# Reading a toxin's surface, swap by swap

A lone tryptophan sits amid the helices of our target, a type II toxin-antitoxin system death-on-curing family toxin from Streptomyces. Beside it runs a largely hydrophobic face, edged with charges, against which we place a helical minibinder of 93 residues.

Target: MHRPRARMFGTPAYEDPYEQAAALLHAIATNHPLVDGNKRTAWLAAATFLAVNGIDLADTDQELAYNLVIDVAAGHETEIARIAGRLRSL

Starting binder: ESELEEFNEIILEFFESFAEENGDDDDDDEESIQKLADAFVEFLKNNLSPAAFRAIISAFGGDDPEEGVKGFKSYAERILSSWEEYASKAEKD

Computed backbone of the complex, before any changes:
Amino acid sequence: MHRPRARMFGTPAYEDPYEQAAALLHAIATNHPLVDGNKRTAWLAAATFLAVNGIDLADTDQELAYNLVIDVAAGHETEIARIAGRLRSL
Amino acid sequence: ESELEEFNEIILEFFESFAEENGDDDDDDEESIQKLADAFVEFLKNNLSPAAFRAIISAFGGDDPEEGVKGFKSYAERILSSWEEYASKAEKD
């Protein structure tokens, strides 16, 4: 049972682990746009979240993964469901 | 409450804090990844119940924290190794 913890990003709307990972990636990649390390940290966080949930991205197409993170950080990809779809397609 | 829900609630806090403290570090060398792996495992130990900690750390190796640190370090190295390759190419504008 999920108690009133208001720190998750719209938790009922993000019960899909790919959507949760997408929200995590987006939050980190866009929260501090002036820091270069945020993009790779965002990727690691999303990948780590999915690994804990039983989904391993280490053997996926890393060019597609890199391009997704760059698109999110640049503001070219902003929709959580679309980000989740791209994560799922890896 | 499942152990995954405990982890899901705290993982953003860890990675945001780590990025803020280490955001200017653009080296993905062994020392930097080891620092991240140590910090991650310590954060989990301090913020999860023992059952949740054990469940989460087992995703990265064995039953104990020492194996988990090594496993997460290896995982982080795999996840980030090709990132450096693409990031280097992007910097040569």

All structures and binding effects here are computed, and none has been tested by experiment. Each variant is made from the running best and compared with it.

## Leu4Met+Ser32Gly+Phe40Gln+Glu84Ala

Is predicted binding lower or higher after Leu4Met+Ser32Gly+Phe40Gln+Glu84Ala? Higher. In the binder's first helix, Met4 rests on target Phe49 and Val52, where leucine only grazed the surface. Binder position 40 trades target Thr48 for Leu44, position 84 gives up its salt bridge to target Arg40, and position 32 still makes no lasting contact. No single swap can take the credit, and all four enter the running best.

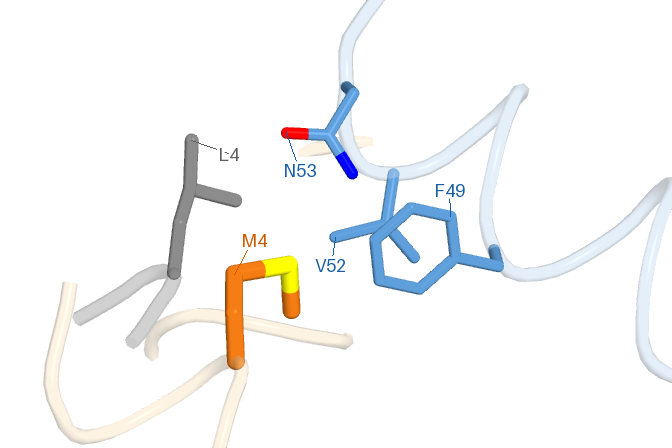
Leu4Met, with the old side chain gray, the new one orange, and target Phe49, Val52 and Asn53 blue. Dashes in these pictures mark polar contacts in a single prediction; the text goes by what most predictions agree on, which may be fewer bonds.

## Phe15Leu+Trp83Met

How does Phe15Leu+Trp83Met fare against the running best? About equally, by prediction. The binder shifts, and its Leu15 finds target Leu24, Thr48 and Phe49. Its Met83 keeps target Trp43 and Tyr66 but leaves Lys39, Arg40 and Val69. Repacking may compensate for the missing rings. Neither swap is kept.

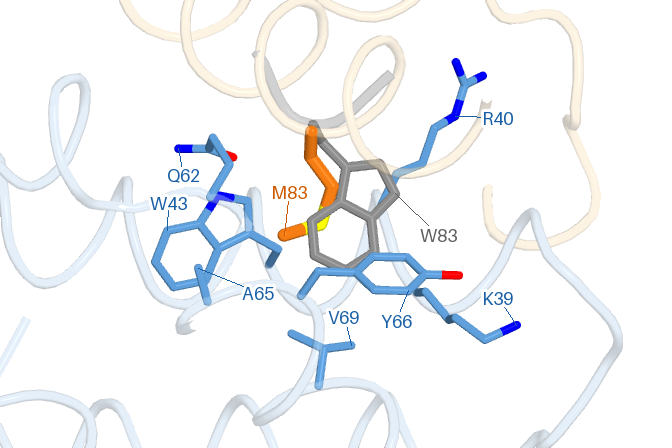
Trp83Met near target Arg40, Trp43 and Tyr66.

## Glu1Asp+Phe15Tyr+Phe60Asn+Tyr86Phe

What affinity change is expected for Glu1Asp+Phe15Tyr+Phe60Asn+Tyr86Phe? A decrease. Binder positions 15 and 86 keep their partners, and position 1 has none. In the third helix, however, Asn60 loses phenylalanine's hold on target Ala51 and Val52. Uncovering that hydrophobic patch is the likeliest cost.

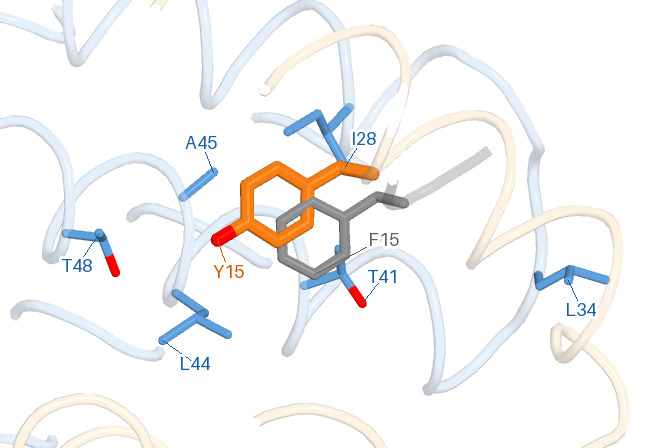
Phe15Tyr beside target Ile28, Thr41, Leu44 and Ala45.

## Asp27Ala+Gln40Glu

Does modelled binding fall or rise after Asp27Ala+Gln40Glu? Neither; it is essentially the same. Binder loop residue 27 hydrogen-bonds to target Arg40 through its backbone, which alanine also supplies. Binder Glu40 lies against target Leu44, as the similarly shaped glutamine did. The running best stands.

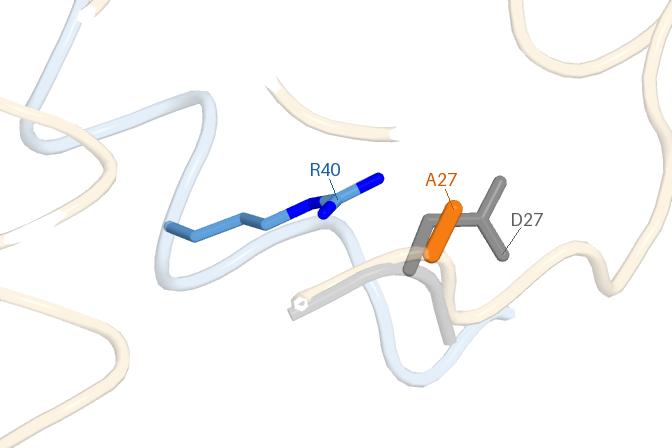
Asp27Ala next to target Arg40.

## Leu12Tyr+Ala19Asp+Trp83Leu+Tyr86Gln

How is Leu12Tyr+Ala19Asp+Trp83Leu+Tyr86Gln predicted to fare? Worse. Binder position 12 exchanges target Phe9 and Ile28 for Leu24 and Ala27, while Asp19 replaces nonpolar contact with target Leu34 by a hydrogen bond to His32. Binder Leu83 no longer reaches target Lys39 or Arg40, and binder Gln86 keeps tyrosine's neighbours. Stripping water from the new aspartate may be costly, but the blame could be shared.

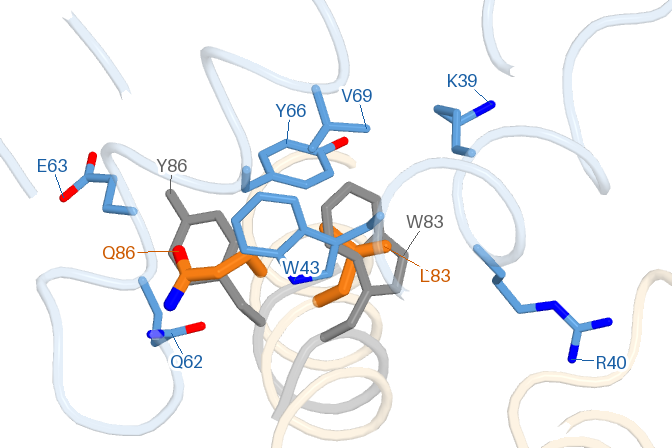
Trp83Leu+Tyr86Gln among target Trp43, Gln62, Glu63 and Tyr66.

## Asn8Met+Phe15Ala

What is the expected affinity change for Asn8Met+Phe15Ala? None to speak of. Binder Ala15 retains only target Ile28, losing Thr41, Leu44 and Ala45, while binder position 8 stays on target Phe49. The greasier methionine, or binder Ile11 newly reaching target Ala45, may offset the loss. We keep neither swap.

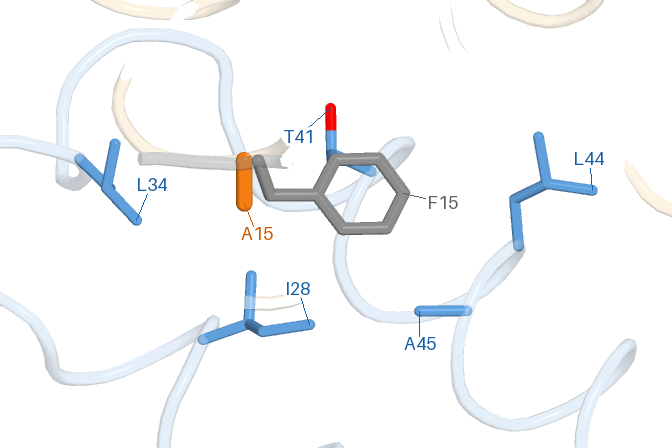
Phe15Ala facing target Ile28, Thr41 and Leu44.

## Phe15Tyr+Ala90Glu

Is computed binding weaker or stronger with Phe15Tyr+Ala90Glu? Essentially unchanged, so the running best stays. Binder Tyr15 keeps phenylalanine's partners except target Leu44, and binder position 90 still meets target Tyr66. The added hydroxyl seems tolerable, which strengthens our earlier suspicion of Phe60Asn.

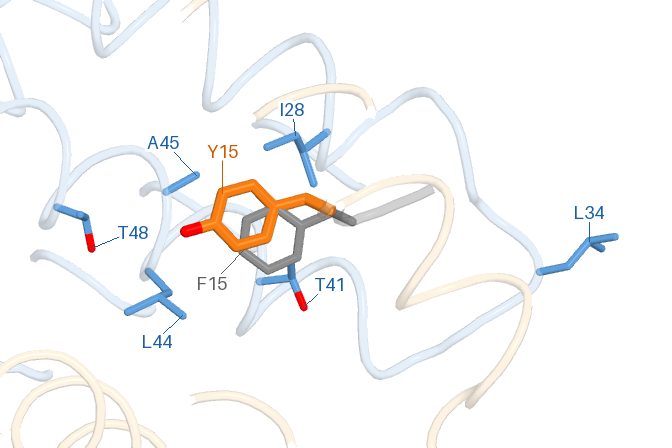
Phe15Tyr with target Ile28, Thr41, Leu44 and Ala45.

## Glu5Lys+Asn8His+Ala59Thr+Ile79Ala

How does Glu5Lys+Asn8His+Ala59Thr+Ile79Ala compare in the predictions? It fares far worse. In the binder's fourth helix, Ile79 nestles among target Leu44, Ala47 and Ala58; alanine reaches only Ala58, plausibly leaving a hollow. Binder position 8 also moves from target Phe49 to Leu24, while positions 5 and 59 still make little or no contact.

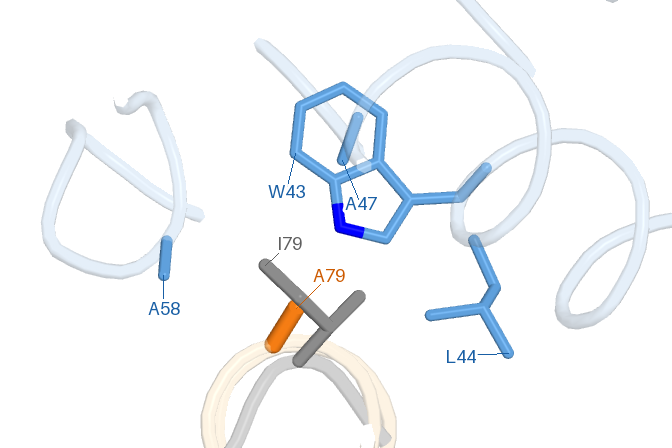
Ile79Ala amid target Trp43, Leu44, Ala47 and Ala58.

## Phe7Tyr+Ala76Phe

What should we expect of affinity after Phe7Tyr+Ala76Phe? A predicted decrease. Binder Tyr7 touches target Val52 as well as Phe49, and binder Phe76 presses on target Leu44, which alanine only brushed. Meanwhile, binder Asp27 loses its backbone bond to target Arg40. The added bulk may disturb the fit, though the contacts leave this uncertain.

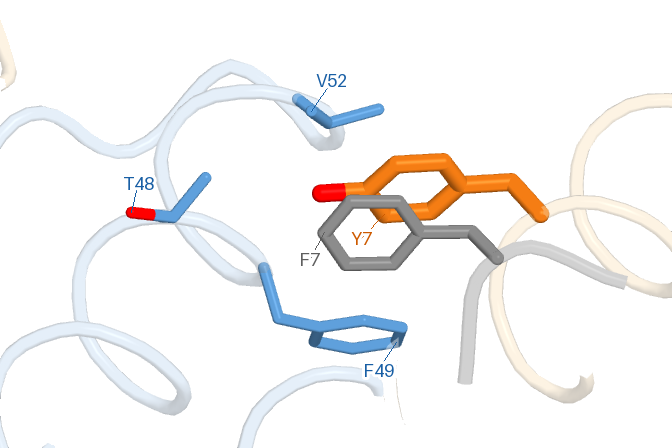
Phe7Tyr alongside target Thr48, Phe49 and Val52.

## Met4Leu+Glu9Gln

Is predicted binding lower or higher after Met4Leu+Glu9Gln? Neither. Binder position 4 leaves target Phe49 and Val52 for Asn53, and binder Gln9 merely skims target Pro4. Methionine stays in the running best, but seems unlikely to explain the first variant's gain alone.

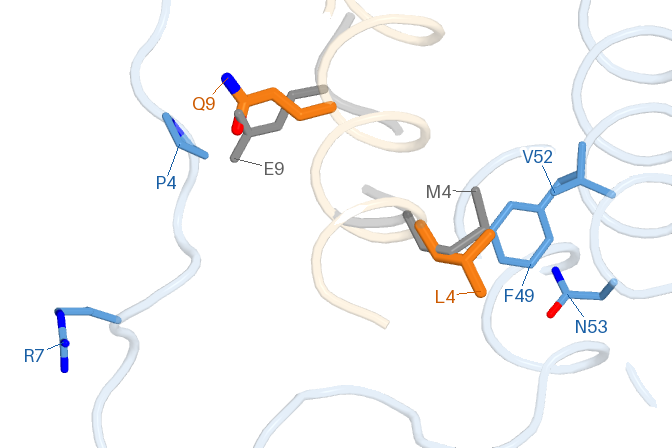
Met4Leu+Glu9Gln with target Pro4, Phe49, Val52 and Asn53.

## Ala19Tyr+Tyr75Val

How does Ala19Tyr+Tyr75Val fare when modelled? Worse. Binder Tyr19 gains hydrogen bonds to target Gly37, Asn38 and Thr41. But binder Tyr75 had covered target Ala51, Asp56 and Ala58, hydrogen-bonding to the aspartate, and valine scarcely reaches Ala51. That loss, or the bulk at position 19, may outweigh the new bonds.

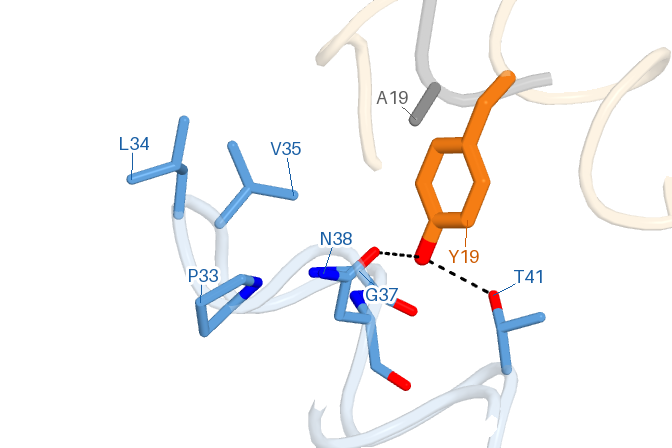
Ala19Tyr near target Leu34, Gly37, Asn38 and Thr41.

## Asp26Tyr+Ala59Lys

What affinity change is expected for Asp26Tyr+Ala59Lys? An increase. In the binder's loop, Tyr26 gains a backbone hydrogen bond to target Arg40. Binder Lys59 lies on target Val52, which alanine hardly reached, presumably using its long hydrocarbon stem. The whole binder also shifts, its Asn8 bonding to target Gln20 and Asn53, so the benefit may be spread out. Both swaps join the running best.

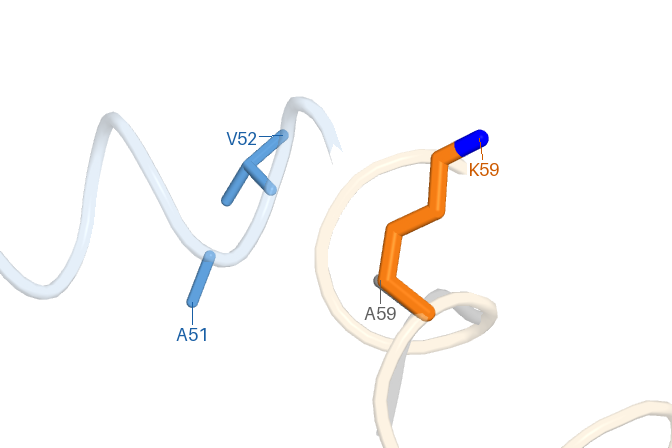
Ala59Lys beside target Ala51 and Val52.

## Asn8Asp+Glu20Lys+Phe72Glu+Ile79Trp

Is modelled binding lower or higher after Asn8Asp+Glu20Lys+Phe72Glu+Ile79Trp? Far lower. The variant cannot be placed reliably, so only the old contacts guide us. Binder Asn8 and Glu20 supplied hydrogen bonds, Phe72 covered target Thr48, and binder Ile79 fitted against target Leu44, Ala47 and Ala58. Putting a charge and a large ring into that packing probably disrupts it.

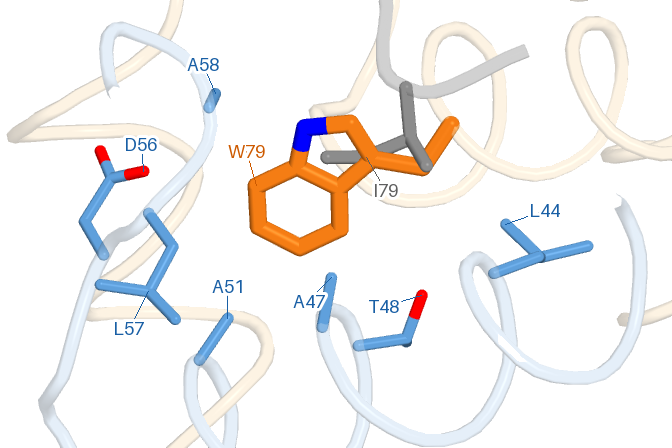
Ile79Trp, laid onto the earlier design's pose, with target Leu44, Ala47 and Ala58.

## Glu20Asn+Leu36His+Ile79Trp+Leu80Tyr

How is Glu20Asn+Leu36His+Ile79Trp+Leu80Tyr predicted to compare? It fares far worse. Binder Trp79 abandons isoleucine's niche for target Trp43, Gln62, Ala65 and Tyr66; the binder shifts, and its Asn8 loses its hydrogen bonds. The other swaps look milder: Asn20 still bonds to target Asn31, binder His36 stays peripheral, and Tyr80 adds target Arg40. Tryptophan is probably too large for the niche.

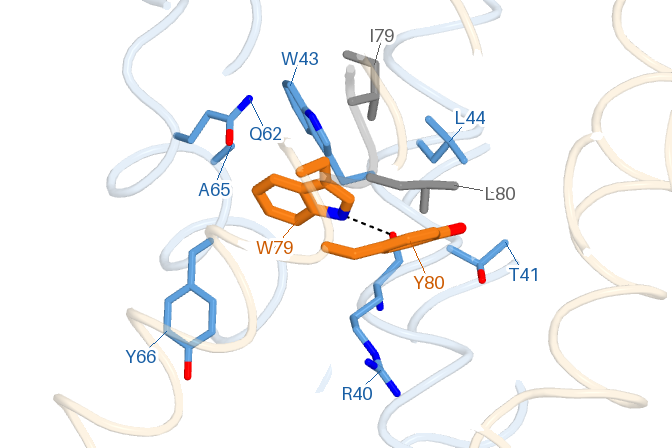
Ile79Trp+Leu80Tyr among target Arg40, Trp43, Leu44 and Tyr66.

## Glu9Asp+Glu16Tyr+Ser82Thr+Ala87Tyr

What happens to expected affinity with Glu9Asp+Glu16Tyr+Ser82Thr+Ala87Tyr? It decreases. Binder Tyr16 and Thr82 settle onto target Ala27 and Gln62 respectively, position 87 stays on target Tyr66, and binder Asp9 has no lasting partner. These contacts do not explain the drop, though binder Asn8 and Ile11 do lose target Gln20 and Phe49 respectively.

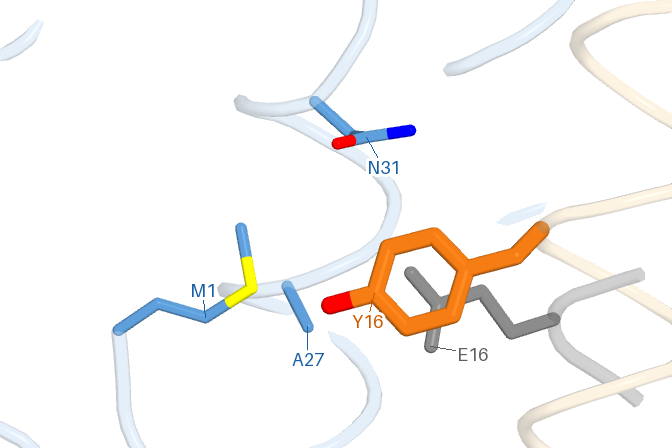
Glu16Tyr near target Ala27 and Asn31, with the old binder laid onto the new pose.

## Asn8Ile+Glu20His+Tyr75His+Ser82Thr

Does computed binding fall or rise after Asn8Ile+Glu20His+Tyr75His+Ser82Thr? It stays about level. Binder positions 8, 20 and 75 lose their hydrogen bonds, while Thr82 meets target Gln62. A shift brings binder Met4 and Phe7 onto target Phe49, perhaps repaying the polar losses with hydrophobic packing. The running best is unchanged.

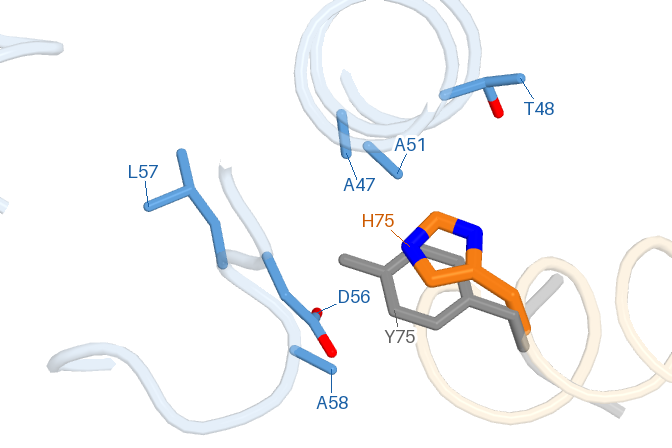
Tyr75His facing target Ala51, Asp56 and Ala58.

## Asn8Met+Phe15Ala+Arg78Lys+Trp83Phe

How does Asn8Met+Phe15Ala+Arg78Lys+Trp83Phe fare in the predictions? About equally, and it is set aside. Binder Met8 covers target Leu24 and Phe49, which position 15 vacates. Binder Lys78 preserves the salt bridge to target Asp59, and binder Phe83 keeps most of tryptophan's partners. Similar chemistry appears to do similar work.

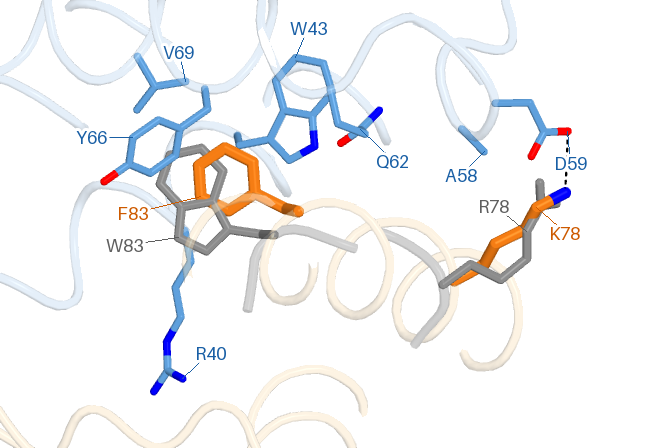
Trp83Phe+Arg78Lys with target Trp43, Asp59 and Tyr66.

## Ser82Thr+Trp83Ile

What is the expected affinity change for Ser82Thr+Trp83Ile? A decrease. Binder Thr82 again meets target Gln62, while binder Ile83 loses target Lys39, Arg40 and Val69. Methionine lost those too without evident harm, so shape may matter: isoleucine, like threonine, branches near the backbone and is more constrained in a helix.

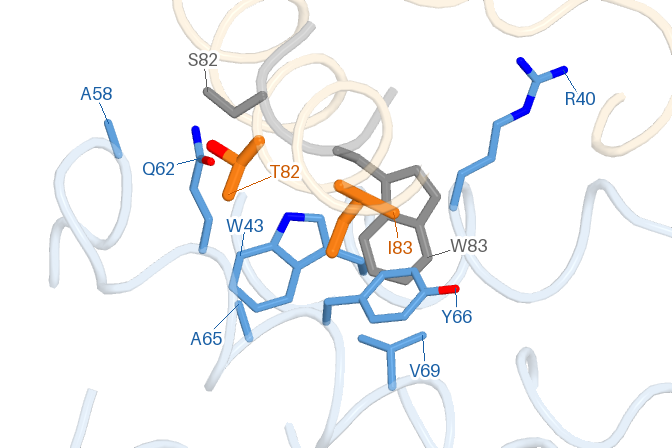
Trp83Ile+Ser82Thr near target Trp43, Gln62 and Tyr66.

## Tyr26Asp+Tyr86Gln

Is predicted binding lower or higher after Tyr26Asp+Tyr86Gln? Essentially the same. Binder position 26 loses its backbone bond to target Arg40 and the binder shifts, while its Gln86 retains target Gln62, Glu63 and Tyr66. Neither swap is kept, but the reversal hints that Ala59Lys mattered more in the earlier gain.

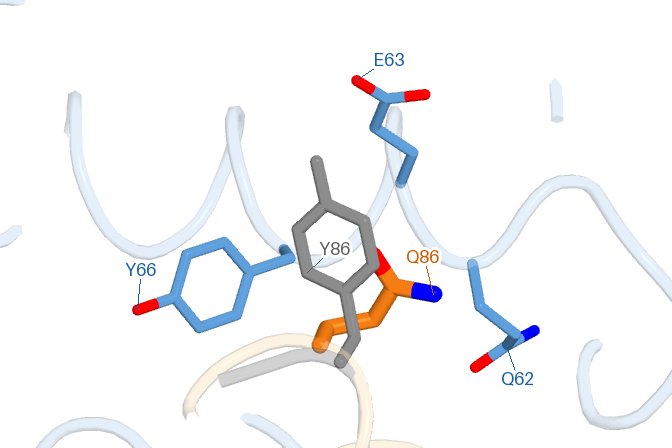
Tyr86Gln against target Gln62, Glu63 and Tyr66.

## What this target wants

The best design overall carries Leu4Met+Asp26Tyr+Ser32Gly+Phe40Gln+Ala59Lys+Glu84Ala. It is predicted to bind better than the start, with a confidently modelled interface.

Final binder: ESEMEEFNEIILEFFESFAEENGDDYDDDEEGIQKLADAQVEFLKNNLSPAAFRAIISKFGGDDPEEGVKGFKSYAERILSSWAEYASKAEKD

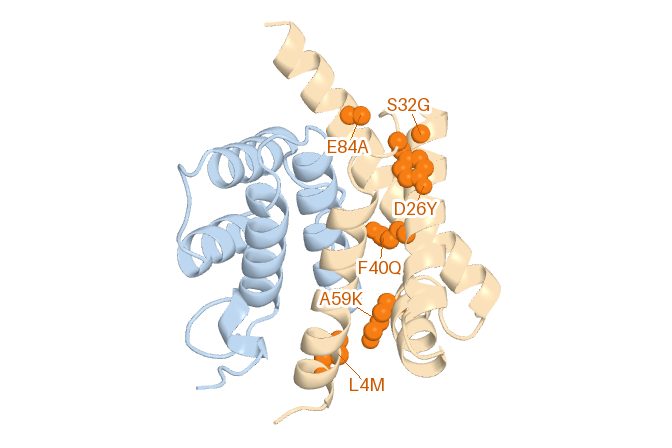
The final complex, with the target pale blue, the binder pale orange, and side chains changed from the start as orange spheres.

Above all, the predictions favor a medium-sized hydrophobic side chain at binder position 79, against target Leu44, Ala47 and Ala58. Every variant replacing that isoleucine does far worse, though always alongside other swaps. They also favor Phe60 and probably the long stem of Lys59 over target Val52, and a ring at binder position 75 over target Ala51. At binder position 83, an aromatic or flexible methionine suits target Trp43 and Tyr66.

Around this core, either arginine or lysine at binder position 78 pairs with target Asp59, and the binder's loop holds target Arg40 through backbone bonds. Binder positions 15 and 86 appear forgiving. The predictions argue, tentatively, against charge at position 72, bulk at 76, charge or bulk at 19, and branched aliphatic side chains at 83. Extra contacts alone do not reliably raise predicted affinity.